The target is an Hpt domain-containing protein from Xanthomonadales.

Target sequence: MNGVDSRLAELGARYQASLPIKRASVELAWQSLRAEASDPVRLESLQRVVHRIAGSAASYGYEEIGALASQVDEGLEALRHLDVARRNVASIDATLSALAPLFERLIDALARGCGPSPPIKRTH

Starting minibinder: MSESDRDEEERFDRLEGEYARLIREYKRDGFISDEQLERLEELIARAAEDDDDEAAEELKEILEELRN

Co-folded model of the target and the binder:
């Protein structure tokens, strides 16, 4: 493995090590939003975490995580743009309930960490 | 988690997206392009302007390794 490949593998290992933290952050932010579904701060916090995963995971070799995060991100964006006539607690709860299966799949995928082989620290 | 591990993790969080782009383009092209090297130099300059010396040093180390 040359120096470029070795450095990029090290970045991949750092990303893989971050997956449990990403899972916990997504799970906590999701649970927080479900507890107070109309809170825009909680929605923004959840979407920020999900958006970061959607923007990065596939490049690091985590295609399933990236695809699921992208679908969730789109659903959260649609929620942010509900028009005034449809922006009420019942409509928001219904939208979040429709997203819940995707969230469960995303959280499960983050927990599995399926992608390139787990890194073994390669120090010289 | 130690304090130095938290600091490194926070720095990775800030740079994660740029590293993702680097990795994606390297996988696509099979080499590190001059454009990627120039982008790393721009990131180093911005980190230095923001007084983020640790990010600037990390990026410099990576740039040196990618040029070799």
């Amino acid at each position: 493995m040359n120096g470029v490949d070795s450095r990029l593998a090290e970045l991949g290992a750092r990303y893989q090590a971050s997956l449990p933290i990403k899972r916990a952050s997504v799970e906590l932010a999701w649970q927080s939003l479900r507890a107070e579904a109309s809170d825009p701060v909680r929605l923004e916090s959840l979407q920020r975490v999900v958006h970061r995963i959607a923007g990065s995971a596939a490049s690091y070799g985590y295609e399933e995580i990236g695809a699921l995060a992208s679908q969730v991100d789109e659903g959260l964006e649609a929620l942010r743009h509900l028009d005034v006539a449809r922006r009420n607690v019942a409509s928001i709860d219904a939208t979040l309930s429709a997203l819940a299966p995707l969230f469960e799949r995303l959280i499960d995928a983050l927990a599995r960490g399926c992608g390139p082989s787990p890194p073994i620290k390669r120090t010289h | 988690m130690s304090e130095s591990d938290r600091d490194e993790e926070e720095r990775f969080d800030r740079l994660e997206g740029e590293y993702a782009r680097l990795i994606r383009e390297y996988k696509r092209d099979g080499f590190i392009s001059d454009e990627q090297l120039e982008r790393l130099e721009e990131l180093i300059a911005r980190a230095a302007e923001d007084d983020d010396d640790e990010a600037a040093e990390e990026l410099k180390e990576i740039l040196e390794e990618l040029r070799n």

All structures and outcomes here are computed, and none has been measured experimentally.

## Trial 1

The binder takes valine in place of Glu16, isoleucine in place of Ala20, arginine in place of Glu58 and phenylalanine in place of Leu66. The originals respectively contact target Tyr15, Lys22, Arg52 and Tyr60; Ser56, Ser59 and Tyr60; Arg14; and Val4. Predicted binding is severely impaired. No reliable pose emerges, possibly because salt bridges disappear, though no replacement can be singled out.

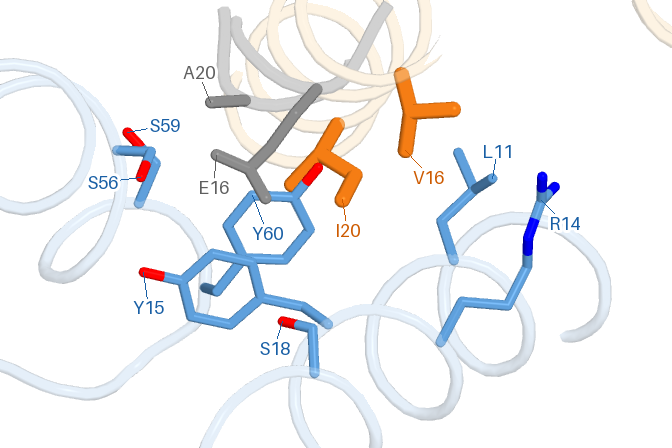
Valine 16 and isoleucine 20 overlaid on the earlier pose near target Tyr15 and Tyr60, with old side chains gray, new ones orange and target residues blue. The close-ups each come from a single predicted structure, whose polar contacts are dashed; a bond that most other predictions lack is treated as absent in the text.

## Trial 2

Helix 3 takes lysine in place of Glu57, which has no lasting contact, and phenylalanine in place of Ile62, which rests against target Arg7. The binder is predicted to grip more tightly than the incumbent. Lys57 stays unengaged, while Phe62 reaches target Arg7, Leu8 and Leu11, suggesting that the ring covers more hydrophobic surface. Both replacements carry forward.

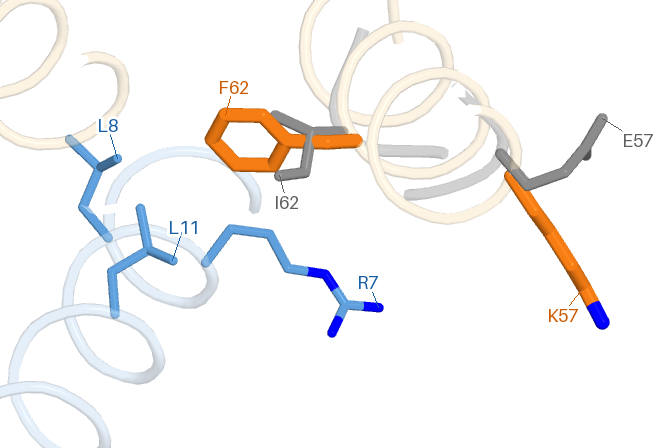
Phenylalanine 62 and lysine 57, with target Arg7, Leu8 and Leu11.

## Trial 3

This trial puts tyrosine in place of Phe12, which lies against target Arg14, Tyr15 and Tyr60, and leucine in place of Glu58, Arg14's salt-bridge partner. The predicted outcome is a large loss of binding. The complex cannot be modelled confidently; a poorly accommodated hydroxyl is one possible cause.

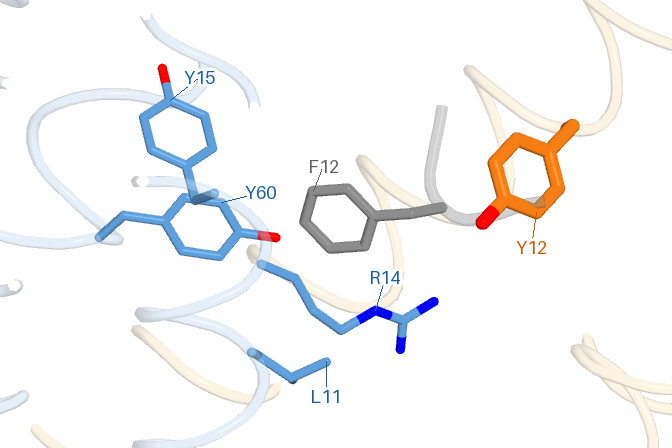
Tyrosine 12 overlaid on the earlier pose near target Arg14, Tyr15 and Tyr60.

## Trial 4

Helix 1 takes valine in place of both Ala20, beside target Ser56, Ser59 and Tyr60, and Ile23, against target Leu8, Leu11 and Tyr60. The predicted call is far worse. No dependable pose results, perhaps because valine crowds the first site and underfills the second.

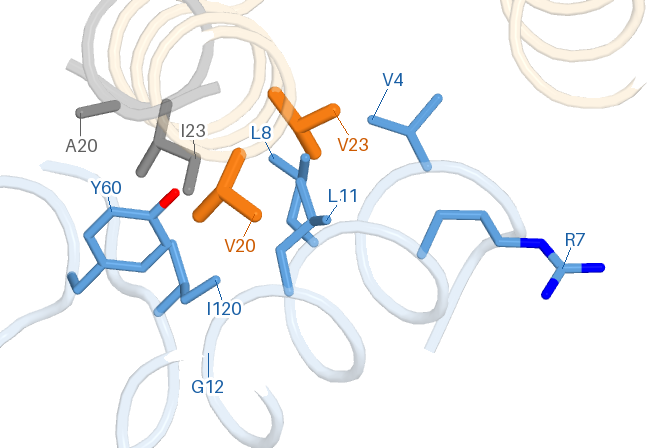
Valines 20 and 23 overlaid on the earlier pose near target Leu8, Leu11 and Tyr60.

## Trial 5

The binder takes valine in place of Glu16, which pairs with target Lys22 and Arg52, and isoleucine in place of Leu22, which grazes target Leu8. Predicted affinity is badly compromised. The pose is uncertain, as with the earlier Val16 variant, hinting that this basic patch needs its acidic partner.

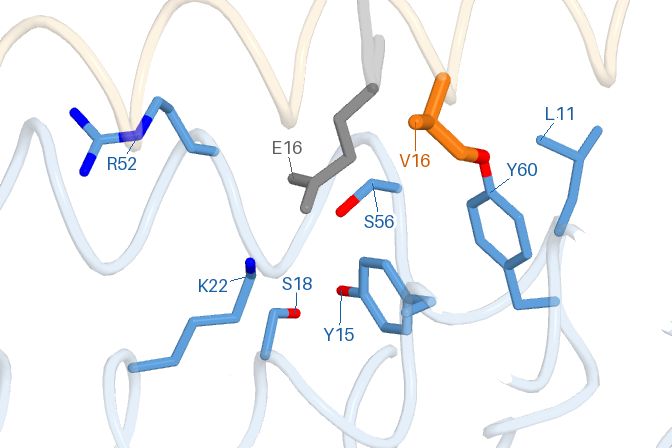
Valine 16 with target Tyr15, Lys22, Arg52 and Tyr60.

## Trial 6

Helix 1 takes lysine in place of Glu8 and glutamate in place of Asp13, which form salt bridges with target Arg14 and Arg52 respectively. Compared with the incumbent, the binder shows a predicted gain in affinity. Lys8 only brushes target Arg14, Glu13 grazes target Ile21 and Arg52, and binder Glu16 stops packing against target Tyr60. These contacts do not explain the gain. Both replacements are kept.

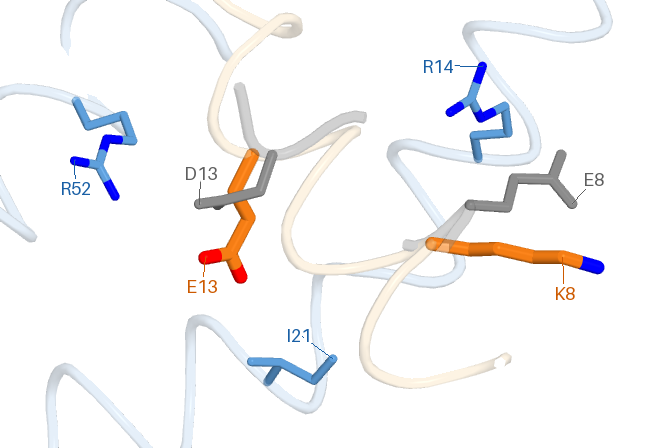
Glutamate 13 and lysine 8, with target Arg14, Ile21 and Arg52.

## Trial 7

This trial puts aspartate in place of Gly17, which has no stable contact, and glutamate in place of Tyr19, which touches target Leu11. Predicted binding is impaired. Asp17 pairs with target Arg52, and Glu19 adds links to target Arg14 and Tyr60. However, binder Phe12 leaves target Arg14 and Tyr15, and binder Glu9 leaves target Ile21, so lost packing may outweigh the new bonds.

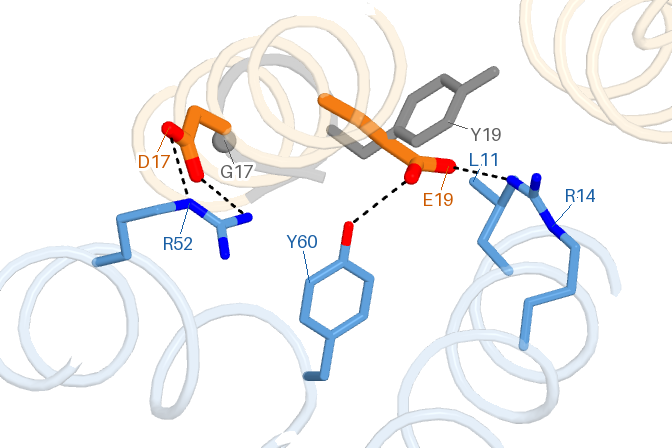
Glutamate 19 and aspartate 17, with target Leu11, Arg14, Arg52 and Tyr60.

## Trial 8

The binder takes glutamate in place of Tyr19, against target Leu11, and leucine in place of the unengaged Ala55. It is expected to grip far more loosely than the incumbent. The pose shifts, with Glu19 hydrogen-bonding to target Tyr60 and Leu55 meeting target Arg14. Binder Phe12 again loses target Arg14 and Tyr15, suggesting that its ring suits this arrangement poorly.

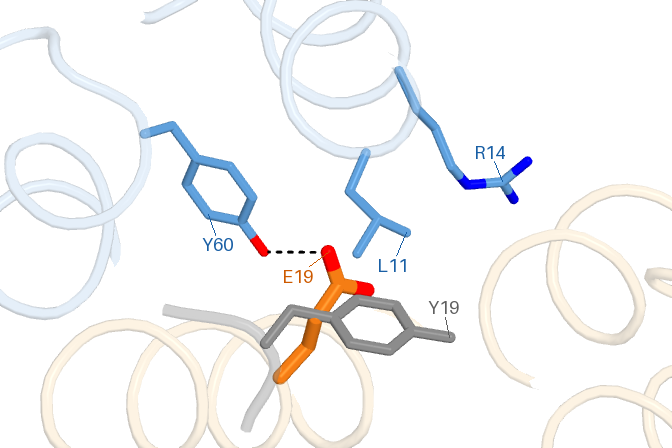
Glutamate 19 with target Leu11, Arg14 and Tyr60.

## Trial 9

The replacements are leucine in place of Glu9, lysine in place of Tyr26, glutamate in place of Lys27 and arginine in place of Glu58. The originals respectively contact target Ile21; Val4, Asp5 and Leu8; the Ser59 backbone; and Arg14. The computed outcome is a large loss of binding. No credible pose is found; lost aromatic packing and repulsion from target Arg14 are both plausible causes.

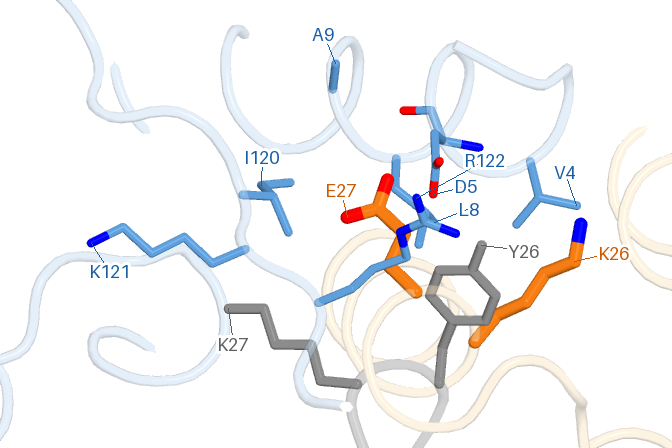
Glutamate 27 and lysine 26 overlaid on the earlier pose near target Val4, Asp5 and Leu8.

## Trial 10

Helix 3 takes leucine in place of the unengaged Ala55 and alanine in place of Leu66, which touches target Val4. The predicted call is much worse. The binder docks differently, and neither new residue holds a contact. Shortening Leu66 may remove a hydrophobic anchor.

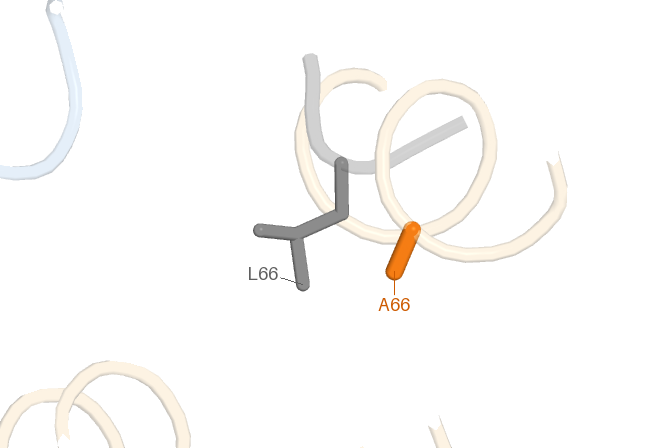
Alanine 66 with the old binder overlaid on the new pose, and no target residue near enough to draw.

## Trial 11

Helix 1 takes isoleucine in place of Phe12, threonine in place of Ala20, valine in place of Tyr26 and glutamine in place of Arg28. The first three contact target Arg14, Tyr15 and Tyr60; Ser56, Ser59 and Tyr60; and Val4, Asp5 and Leu8. Arg28 has no regular partner. Modelled affinity is severely compromised. In a different pose, only Thr20 of the four engages, touching target Leu8. Disturbing several packing sites together probably dislodges the helix.

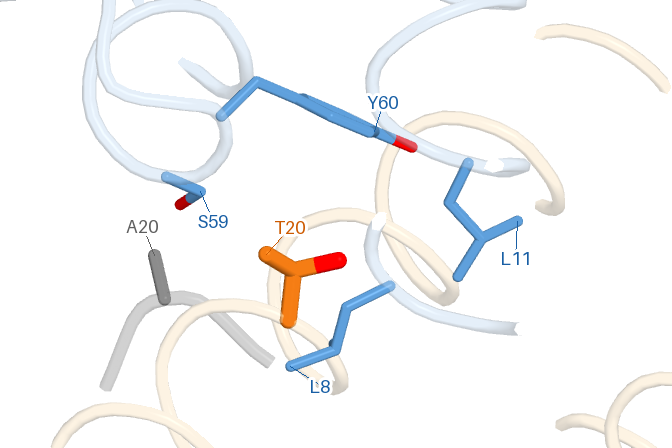
Threonine 20 with the old binder overlaid on the new pose, near target Leu8, Leu11, Ser59 and Tyr60.

## Trial 12

The binder takes alanine in place of Phe12, glutamate in place of Tyr19, leucine in place of Ala55 and isoleucine in place of Glu58. Phe12 lies against target Arg14, Tyr15 and Tyr60, Tyr19 touches target Leu11, Ala55 is unengaged, and Glu58 pairs with target Arg14. Relative to the incumbent, predicted affinity rises.

The pose shifts. Ala12 makes no lasting contact, Glu19 hydrogen-bonds to target Tyr60, Leu55 meets target Arg14, and Ile58 covers target Glu10, Leu11 and Arg14. Binder Arg24 gains a hydrogen bond to the target Gly55 backbone. This variant differs from trial 8 only by Ala12 and Ile58, so that pair makes the difference, perhaps by freeing room and adding nonpolar packing along Arg14's stem. All four carry forward.

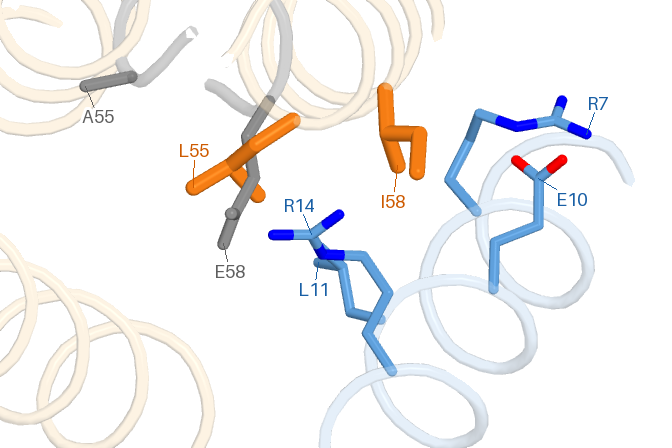
Isoleucine 58 and leucine 55 with the old binder overlaid on the new pose, near target Glu10, Leu11 and Arg14.

## Trial 13

This trial puts glutamine in place of Arg24, which bonds to the target Gly55 backbone, and aspartate in place of Glu65, against target Gly3 and Val4. Predicted binding is preserved. Gln24 merely grazes target Ser59 and Asp65 keeps both contacts, so the Gly55 bond appears dispensable. The incumbent stays.

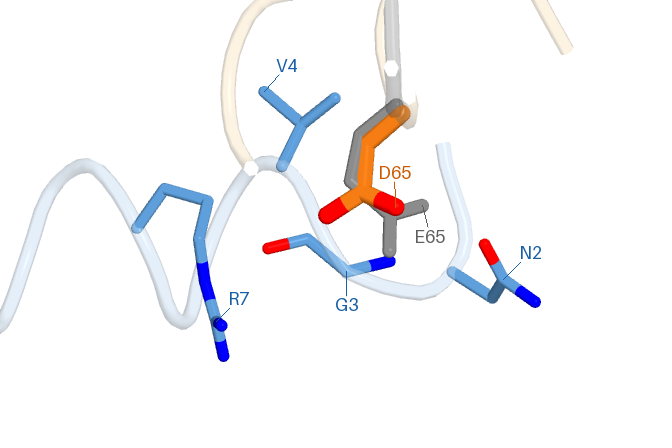
Aspartate 65 with target Gly3, Val4 and Arg7.

## Trial 14

Helix 3 takes tyrosine in place of Phe62, against target Val4, Arg7 and Leu8, and lysine in place of Glu65, against target Gly3 and Val4. The binder is predicted to grip much more loosely than the incumbent. Their contacts are unchanged and offer no explanation. A buried hydroxyl or positive charge near target Arg7 could be responsible.

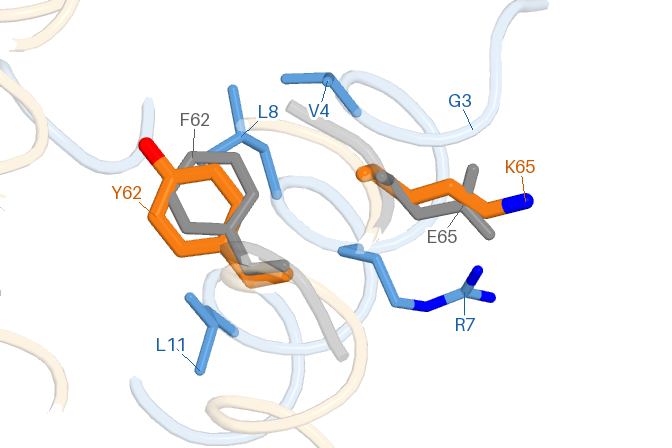
Tyrosine 62 and lysine 65, with target Gly3, Val4, Arg7 and Leu8.

## Trial 15

The binder takes glutamate in place of Ala20, beside target Ser56, Ser59 and Tyr60, and asparagine in place of Leu55, against target Arg14. The expected outcome is a large loss of binding. No trustworthy pose emerges. Every larger residue tried at position 20 accompanies a steep predicted decline, suggesting tight space, although none is tested alone.

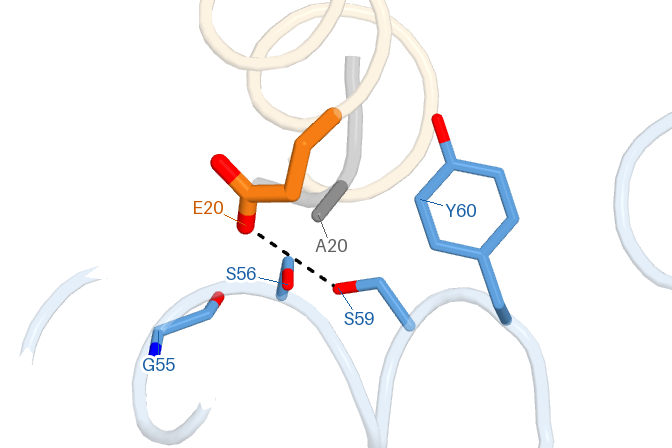
Glutamate 20 with target Gly55, Ser56, Ser59 and Tyr60.

## Trial 16

Helix 1 takes valine in place of Ile23, against target Leu8, Ser59 and Tyr60, and serine in place of Arg24, bonded to target Gly55. The computed call is worse. Val23 loses target Ser59, Ser24 only brushes it, and binder Ala20 loses its packing against target Tyr60. Since trial 13 tolerates losing the Gly55 bond, reduced packing seems the likelier cause.

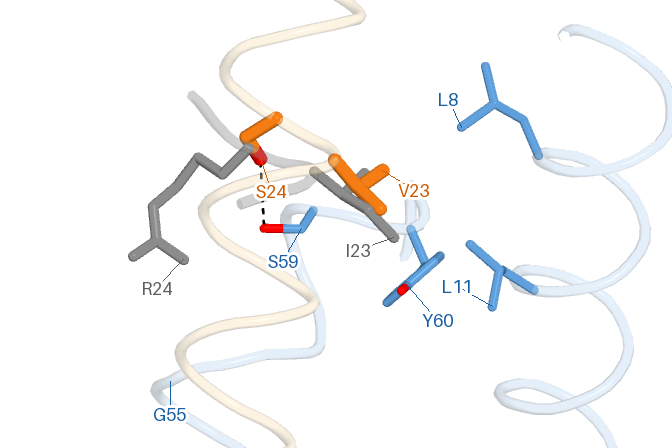
Valine 23 and serine 24, with target Leu8, Gly55, Ser59 and Tyr60.

## Trial 17

The binder takes isoleucine in place of Glu19, hydrogen-bonded to target Tyr60, and tyrosine in place of Glu61, which pairs with target Arg7 but sits near target Glu10. Predicted affinity is conserved. Ile19 rests against Tyr60 and Tyr61 against Arg7, so packing and relieved repulsion may offset the lost polar bonds. The incumbent stays.

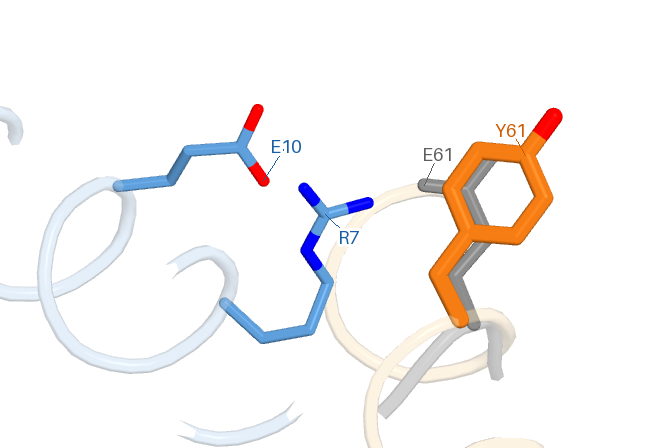
Tyrosine 61 with target Arg7 and Glu10.

## What the predictions favor

The best design comes from trial 12, combining its replacements with those of trials 2 and 6, and is predicted to bind far better than the start.

Final minibinder: MSESDRDKEERAERLEGEEARLIREYKRDGFISDEQLERLEELIARAAEDDDDELAKILKEFLEELRN

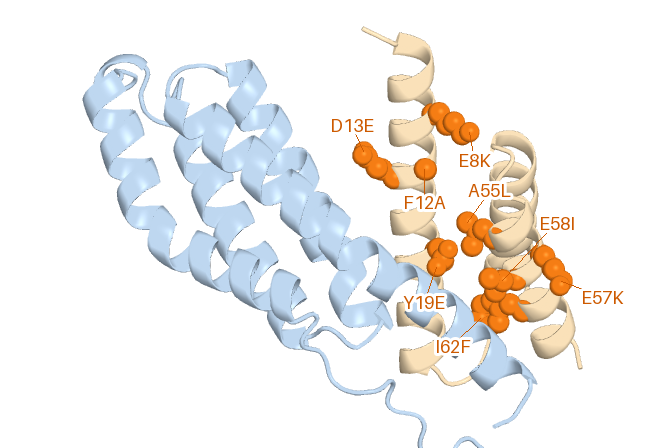
The final complex, with the target pale blue, the binder pale orange and side chains differing from the start as orange spheres.

The predictions favor hydrophobic cover for target Val4, Leu8 and Leu11, supplied by binder Ile23, Tyr26, Ile58, Leu59, Phe62 and Leu66. Beside target Ser56, Ser59 and Tyr60, they favor a small residue at binder position 20 and the full bulk of Ile23. Acidic Glu13 and Glu16 suit target Arg52 and Lys22. Target Arg14 accepts nonpolar packing from binder Leu55 and Ile58, with Asp52 and Glu54 pairing its charge, an arrangement favored together with Ala12 and Glu19.

Binder positions 19, 24 and 61 allow some variation. The models discourage enlarging Ala20, removing Glu16's charge, shrinking Ile23, Tyr26 or Leu66, placing arginine at 58, or combining Tyr62 with Lys65. Each warning rests on grouped replacements, so the role of any single residue remains an inference.